Biochemist: How does a minibinder cover helices rich in leucine and alanine while also satisfying the polar backbone of the loops beside them? That is the problem at this site on DhaK, a dihydroxyacetone kinase subunit from Klebsiella pneumoniae.

The target: MAQGTESLGCHFALSRNRPLGGLAFLYKLAGAAAQFERYTLPALEALAQKANHNTRTIGVALSGCALPQSDAFNFTLADNEIELGIGIHGEPGLCRMPMPHSDELVEMMIARLCDDLPFGHGDNVCVSVNNLGALSNTELMVITRKVGMALAERGIHTHDVQVGHFCTSLEMSGFSLSLLRLDDEMQRLYDHPINTLGWRK

The starting binder: DDELDELRAVLEDAFGDDFDVEFDPDERSVTIFGFHRANNRVVVVAEVYDGGEPVDALFLASERDDDGRVEYRVVRLDDDDDDD

A model of the two together, with the target as the first chain:
Amino acid sequence: MAQGTESLGCHFALSRNRPLGGLAFLYKLAGAAAQFERYTLPALEALAQKANHNTRTIGVALSGCALPQSDAFNFTLADNEIELGIGIHGEPGLCRMPMPHSDELVEMMIARLCDDLPFGHGDNVCVSVNNLGALSNTELMVITRKVGMALAERGIHTHDVQVGHFCTSLEMSGFSLSLLRLDDEMQRLYDHPINTLGWRK
Amino acid sequence: DDELDELRAVLEDAFGDDFDVEFDPDERSVTIFGFHRANNRVVVVAEVYDGGEPVDALFLASERDDDGRVEYRVVRLDDDDDDD
């Protein structure tokens, strides 16, 4: 699935703040910023653009529905394949493959994210591990541990890790990983409490 | 209530008549991910759906001035940035 403008195509497939873990980053930054008079409307706009450009998300879909069937067609879709690199609009993934060990899957996802922005040594990031519907808390914890290890091996500091199931109308079997690269401004805003009904500190 | 009407008006202005803020998943609709009010300012992060399919995400910031006029900025989060 790599394209060249294809590189842009890969970027597109990994793009954006979705599924919702990346949107949570933007909301937290902008909510904090809105509390300060120095953030005019153009400054809030610029902050949102910067946060959006510094966020990357990659998803994985477990193929098939929850119900494997005896029909031959459903076997190939339901059993042990994944689709890596799903985008925000259901864009075609990077590849389909047999289900790897979870550590290997996470490493592939992190490698792809880090190549895309890129993220590299010395970067400071926030991480979102977003359950798209079907993973257990134990599976999420295993994934999250490996994410931390994979980033640390690359010299990337993790400022914060959010793990959860963010409510969206995108319900699928799988999970996504989002990284936000922080600068000093975004880190200060991220750490500042916001006063909303919908956000937990 | 008044806040939702204000948001609807701003979204309709920014995105035109094709936009329905009433959160009907069978039509074009908006699901509010986050809404924050600070003094005379509002920030919103939302997803946009068409026929149950997510088609966009947006950030909106608005500010009411001393005369009661509302200014706003909208950023479409799913647009590709061709400059990069």

Structural biologist: Every structure here is computed, and every verdict on binding comes from a predicted interface score, not a measurement. The binder lays a sheet across the helices. Its V45 and F59 meet a greasy patch around target L26, its R41 hydrogen-bonds to the target backbone, and its R73 forms a salt bridge with target E45.

Biochemist: The first trial swaps binder G to T at position 34, V to I at 75, L to W at 77 and D to H at 82. What happens?

Structural biologist: It is far inferior by the score. Binder W77 reaches target P19 but loses the backbone hydrogen bond to N52. The binder shifts, and although its T34 rests against target Y27, its F35 loses the backbone bond to that tyrosine. Those losses may outweigh the added packing.

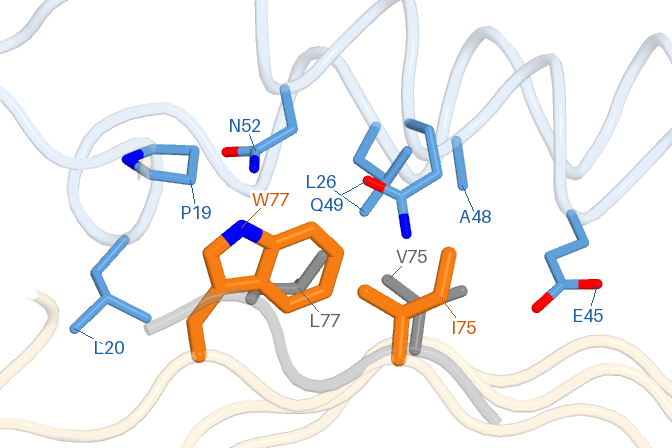
L to W at 77 and V to I at 75, old side chains gray and new orange, with target residues including P19, L26 and N52 blue. These views use one predicted model apiece and draw its polar contacts as dashes; the text goes by what most predictions agree on, which may be fewer bonds.

Biochemist: What about V to W at position 43 and D to W at 78?

Structural biologist: The calculation disfavors the pair. Binder W43 spreads over target Y27, A30, G31 and A34, while binder H36 loses its packing there, suggesting crowding. W78 also gives up the aspartate's hydrogen bond to target H89.

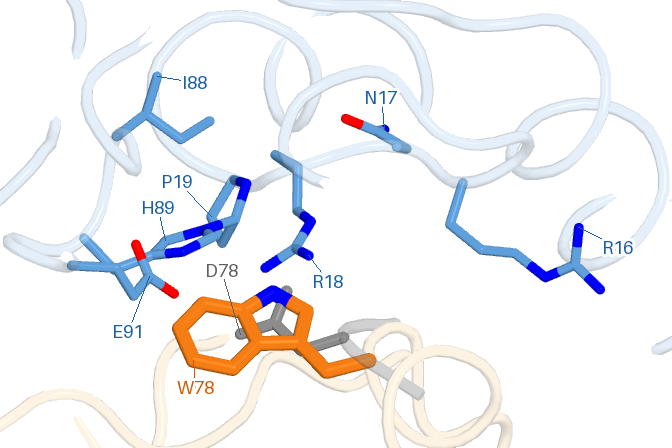
D to W at 78, with target P19, I88 and H89.

Biochemist: And G to V at position 34 with F to Y at 35?

Structural biologist: That is inferior by the score. Binder V34 finds no lasting partner, and Y35 only grazes target Y27, without the former backbone bond. The binder moves and its F33 leaves target L23 and A24, so this strand seems less well seated.

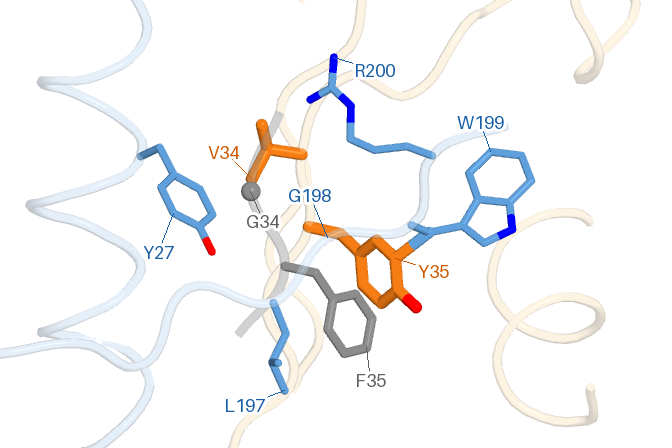
F to Y at 35 and G to V at 34, with target Y27 and W199.

Biochemist: How about R to I at position 41 and F to W at 59?

Structural biologist: They are strongly disfavored, and the binder cannot be placed reliably. Isoleucine lacks arginine's hydrogen-bond donors, and tryptophan may overfill the space among target L26, A30, L44 and A48, but that is conjecture.

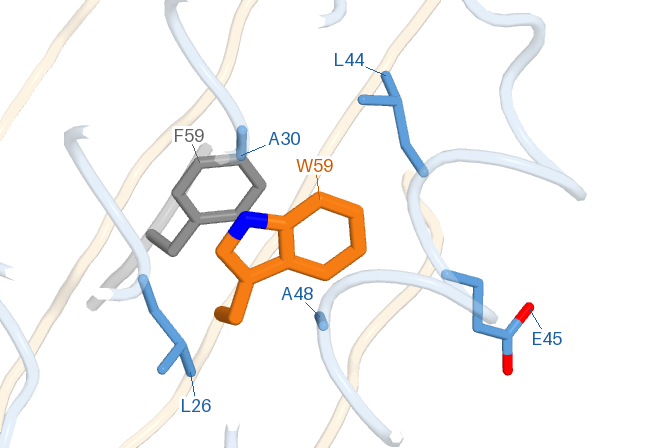
F to W at 59, with target L26, A30 and L44.

Biochemist: What comes of E to D at position 47 and L to Y at 77?

Structural biologist: The result is inferior by the score. The shorter binder D47 largely withdraws from target L20 and L23. Y77 touches target P19 but loses the backbone bond to N52, as tryptophan does, so a ring here may displace the binder's loop.

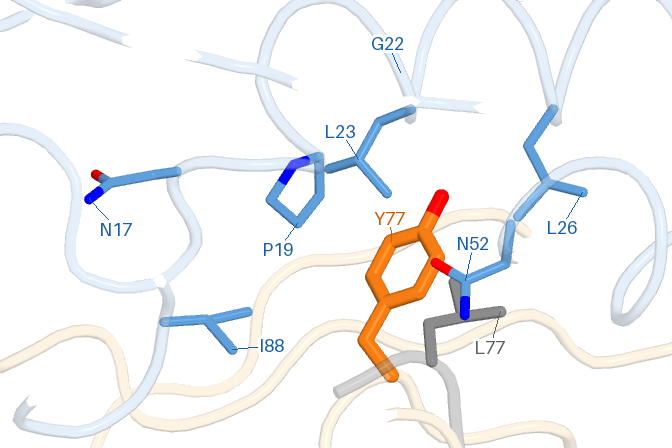
L to Y at 77, with target P19, L23 and N52.

Biochemist: Take F to R at position 35, V to T at 45, S to T at 62 and E to L at 63.

Structural biologist: The calculation heavily disfavors them and yields no trustworthy placement. Binder V45 normally sits against target L23, L26 and Y27, where burying a hydroxyl could be costly, though any of these swaps might contribute.

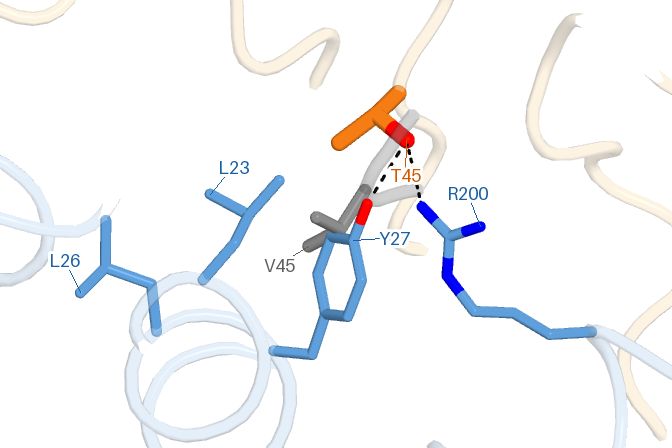
V to T at 45, with target L23, L26 and Y27.

Biochemist: And E to Y at position 47 with Y to T at 49?

Structural biologist: The score is essentially unchanged. Binder T49 loses the tyrosine's hydrogen bond and packing with target S169, while Y47 lies against target L23, C167 and S169, perhaps compensating. The starting sequence remains the working design.

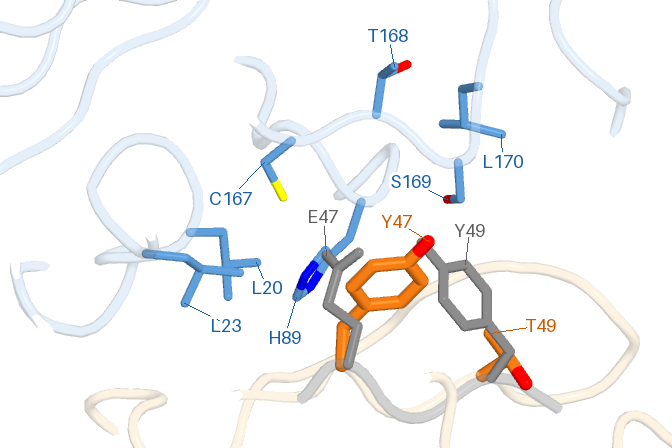
E to Y at 47 and Y to T at 49, with target L23, C167 and S169.

Biochemist: What about F to L at position 33 and F to H at 35?

Structural biologist: This pair is superior by the score and enters the working design. Where binder F33 lies on target L23, A24 and Y27, L33 meets W199 and bonds backbone to backbone with R200. Binder H35 keeps the bond to target Y27 and pairs with the backbone of G198. Securing this target loop plausibly explains the gain, though neither swap is isolated.

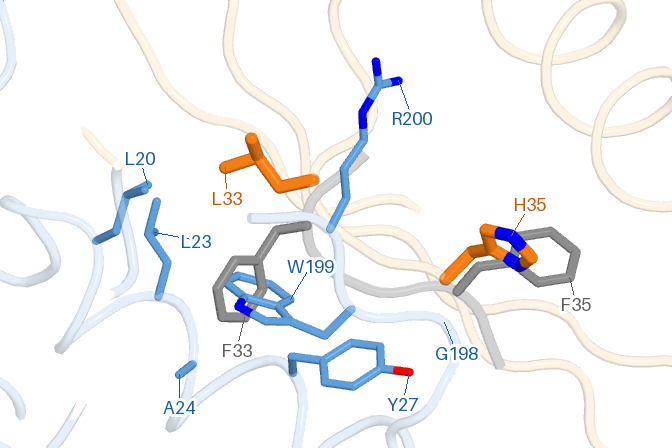
F to L at 33 and F to H at 35, with target Y27, G198, W199 and R200.

Biochemist: From there, what of L to F at position 33, D to E at 56, S to P at 62 and D to E at 82?

Structural biologist: That trial is far inferior by the score, with no dependable complex to inspect. Proline removes a backbone hydrogen-bond donor and may distort the binder's third strand.

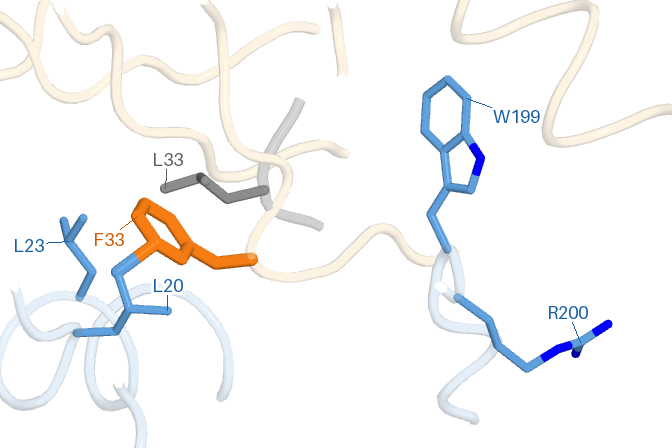
L to F at 33, with target L23, W199 and R200.

Biochemist: Consider F to D at position 23, G to M at 34, V to S at 55 and D to W at 82.

Structural biologist: The calculation is indifferent, so the working design stays. Binder M34 settles on target L23, A24 and Y27, S55 makes a backbone bond to target H89, and W82 meets target R16. However, binder L33 lets go of target W199 and R200, which may cancel those gains.

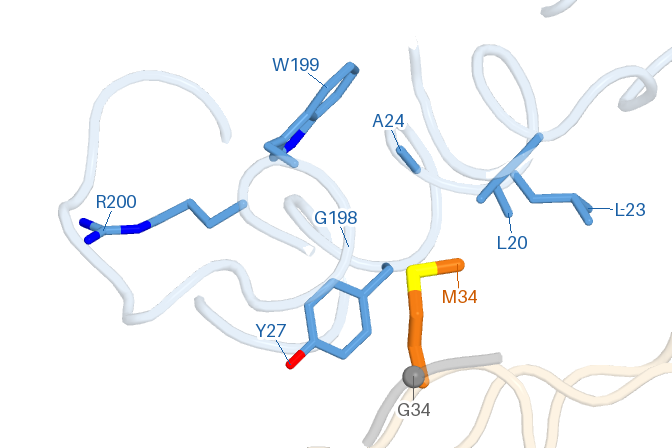
G to M at 34, with target L23, A24 and Y27.

Biochemist: And I to D at position 32, R to F at 41, V to M at 45 and P to Y at 54?

Structural biologist: These are disfavored by the calculation. Binder F41 exchanges arginine's hydrogen bonds for nonpolar contact with target A34, L41 and L44. M45 trades target W199 for L26, and binder L33 loses its bond to target R200, so a loosened loop may be part of the cost.

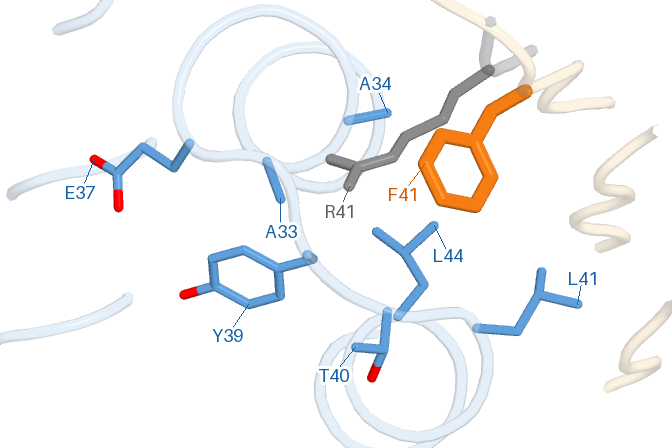
R to F at 41, with target A34, L41 and L44.

Biochemist: What about R to M at position 41, E to L at 47, D to E at 56 and V to M at 74?

Structural biologist: They come out about level by the score and are not kept. Binder M41 leans on target L41 and L44 without arginine's hydrogen bonds, while the other new side chains make little contact. Apparently those bonds are dispensable in this combination.

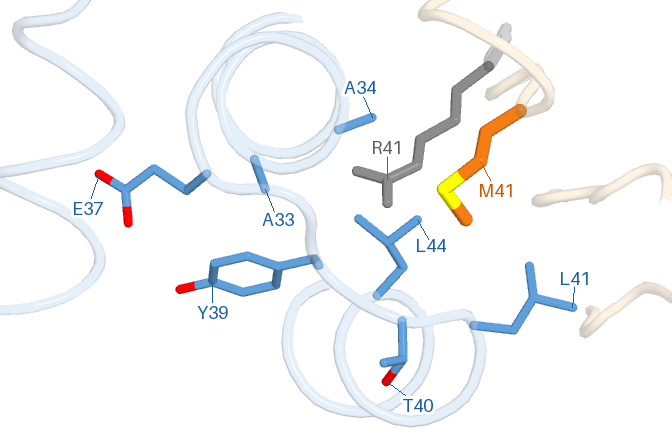
R to M at 41, with target E37, L41 and L44.

Biochemist: How do R to K at position 41, V to L at 48, P to V at 54 and F to L at 59 fare?

Structural biologist: The calculation favors them, and all join the working design. Binder K41 retains hydrogen bonds to the backbone of target A34, F36 and Y39, and the smaller L59 keeps target L26 and A30. V54 leaves target H89, and L48 has no steady target partner. The binder shifts, its H36 bonding to the backbone of target G31 and touching L197. That reseating may be the benefit, but no single swap earns the credit.

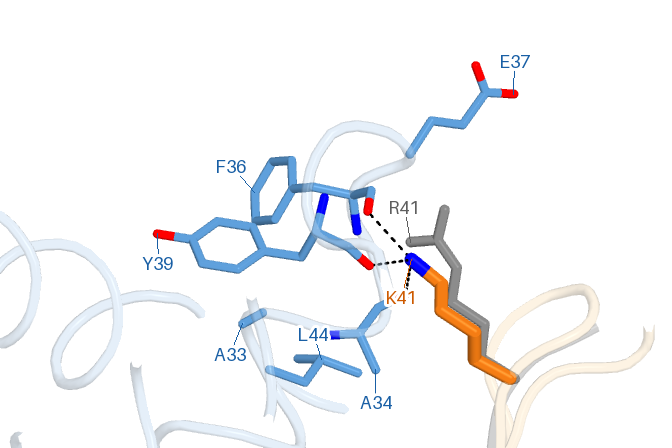
R to K at 41, with target A34, F36 and Y39.

Biochemist: And L to F at position 33 with V to P at 54?

Structural biologist: Restoring those residues is inferior by the score. Binder F33 keeps the backbone bond to target R200 but loses W199, while P54 merely brushes target H89. Binder H36 also loses its bond to target G31 and contact with L197, suggesting poorer seating against the loop.

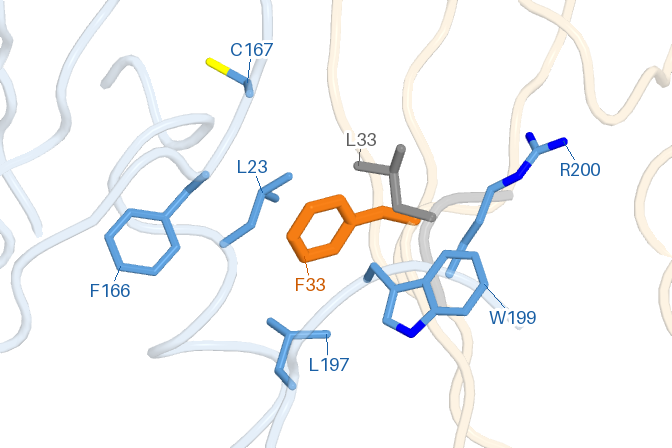
L to F at 33, with target L197, W199 and R200.

Biochemist: What of H to F at position 35, E to D at 47, V to T at 54 and A to D at 61?

Structural biologist: The calculation disfavors them by a wide margin. Binder F35 still makes backbone bonds, but D47 loses target L20, D61 loses target L44, and L59 lifts off target L26 and A30. Putting a charge against target L44 is a plausible cause, though unproven.

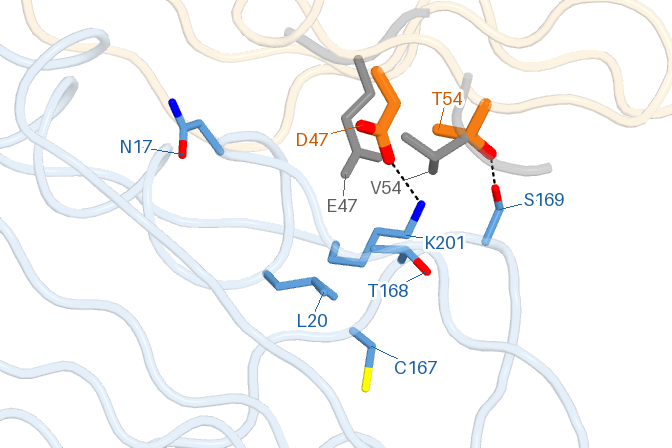
V to T at 54 and E to D at 47, with target N17, L20 and S169.

Biochemist: Which design is best overall?

Structural biologist: The working design carrying L33, H35, K41, L48, V54 and L59. It is superior to the start by the score, and its interface is confidently predicted.

Its sequence: DDELDELRAVLEDAFGDDFDVEFDPDERSVTILGHHRANNKVVVVAELYDGGEVVDALLLASERDDDGRVEYRVVRLDDDDDDD

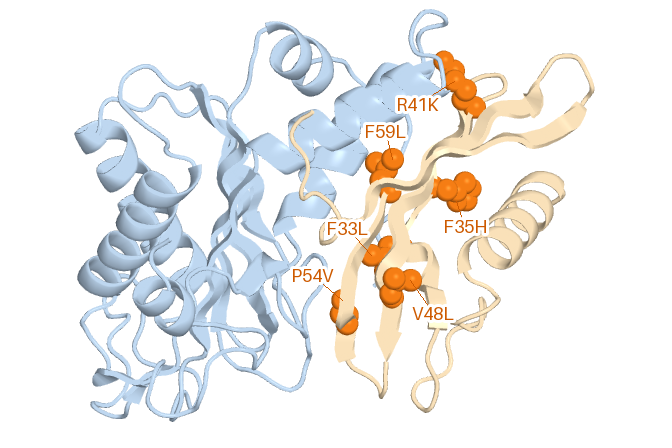
The whole final complex, target pale blue and binder pale orange, with side chains that differ from the start as orange spheres.

Biochemist: So what does this target want from a binder?

Structural biologist: The predictions favor modest nonpolar side chains against the helices: binder V43, V45, A57, L59, A61, V75 and L77. Along the first strand, they favor L33 against target W199 with its backbone paired to R200, position 35 keeping its backbone bond to target Y27, and H36 spanning helix and loop. At the rim, binder K41 offers hydrogen bonds to the target backbone, although methionine is tolerated in one combination, and R73 pairs with target E45.

Because the swaps come in groups, the cautions are inferences. The predictions lean against large aromatics at binder positions 43 and 77, tryptophan at 59, beta-branched residues at 34, aspartate at 47, polar groups at 45 or 61, and proline at 62.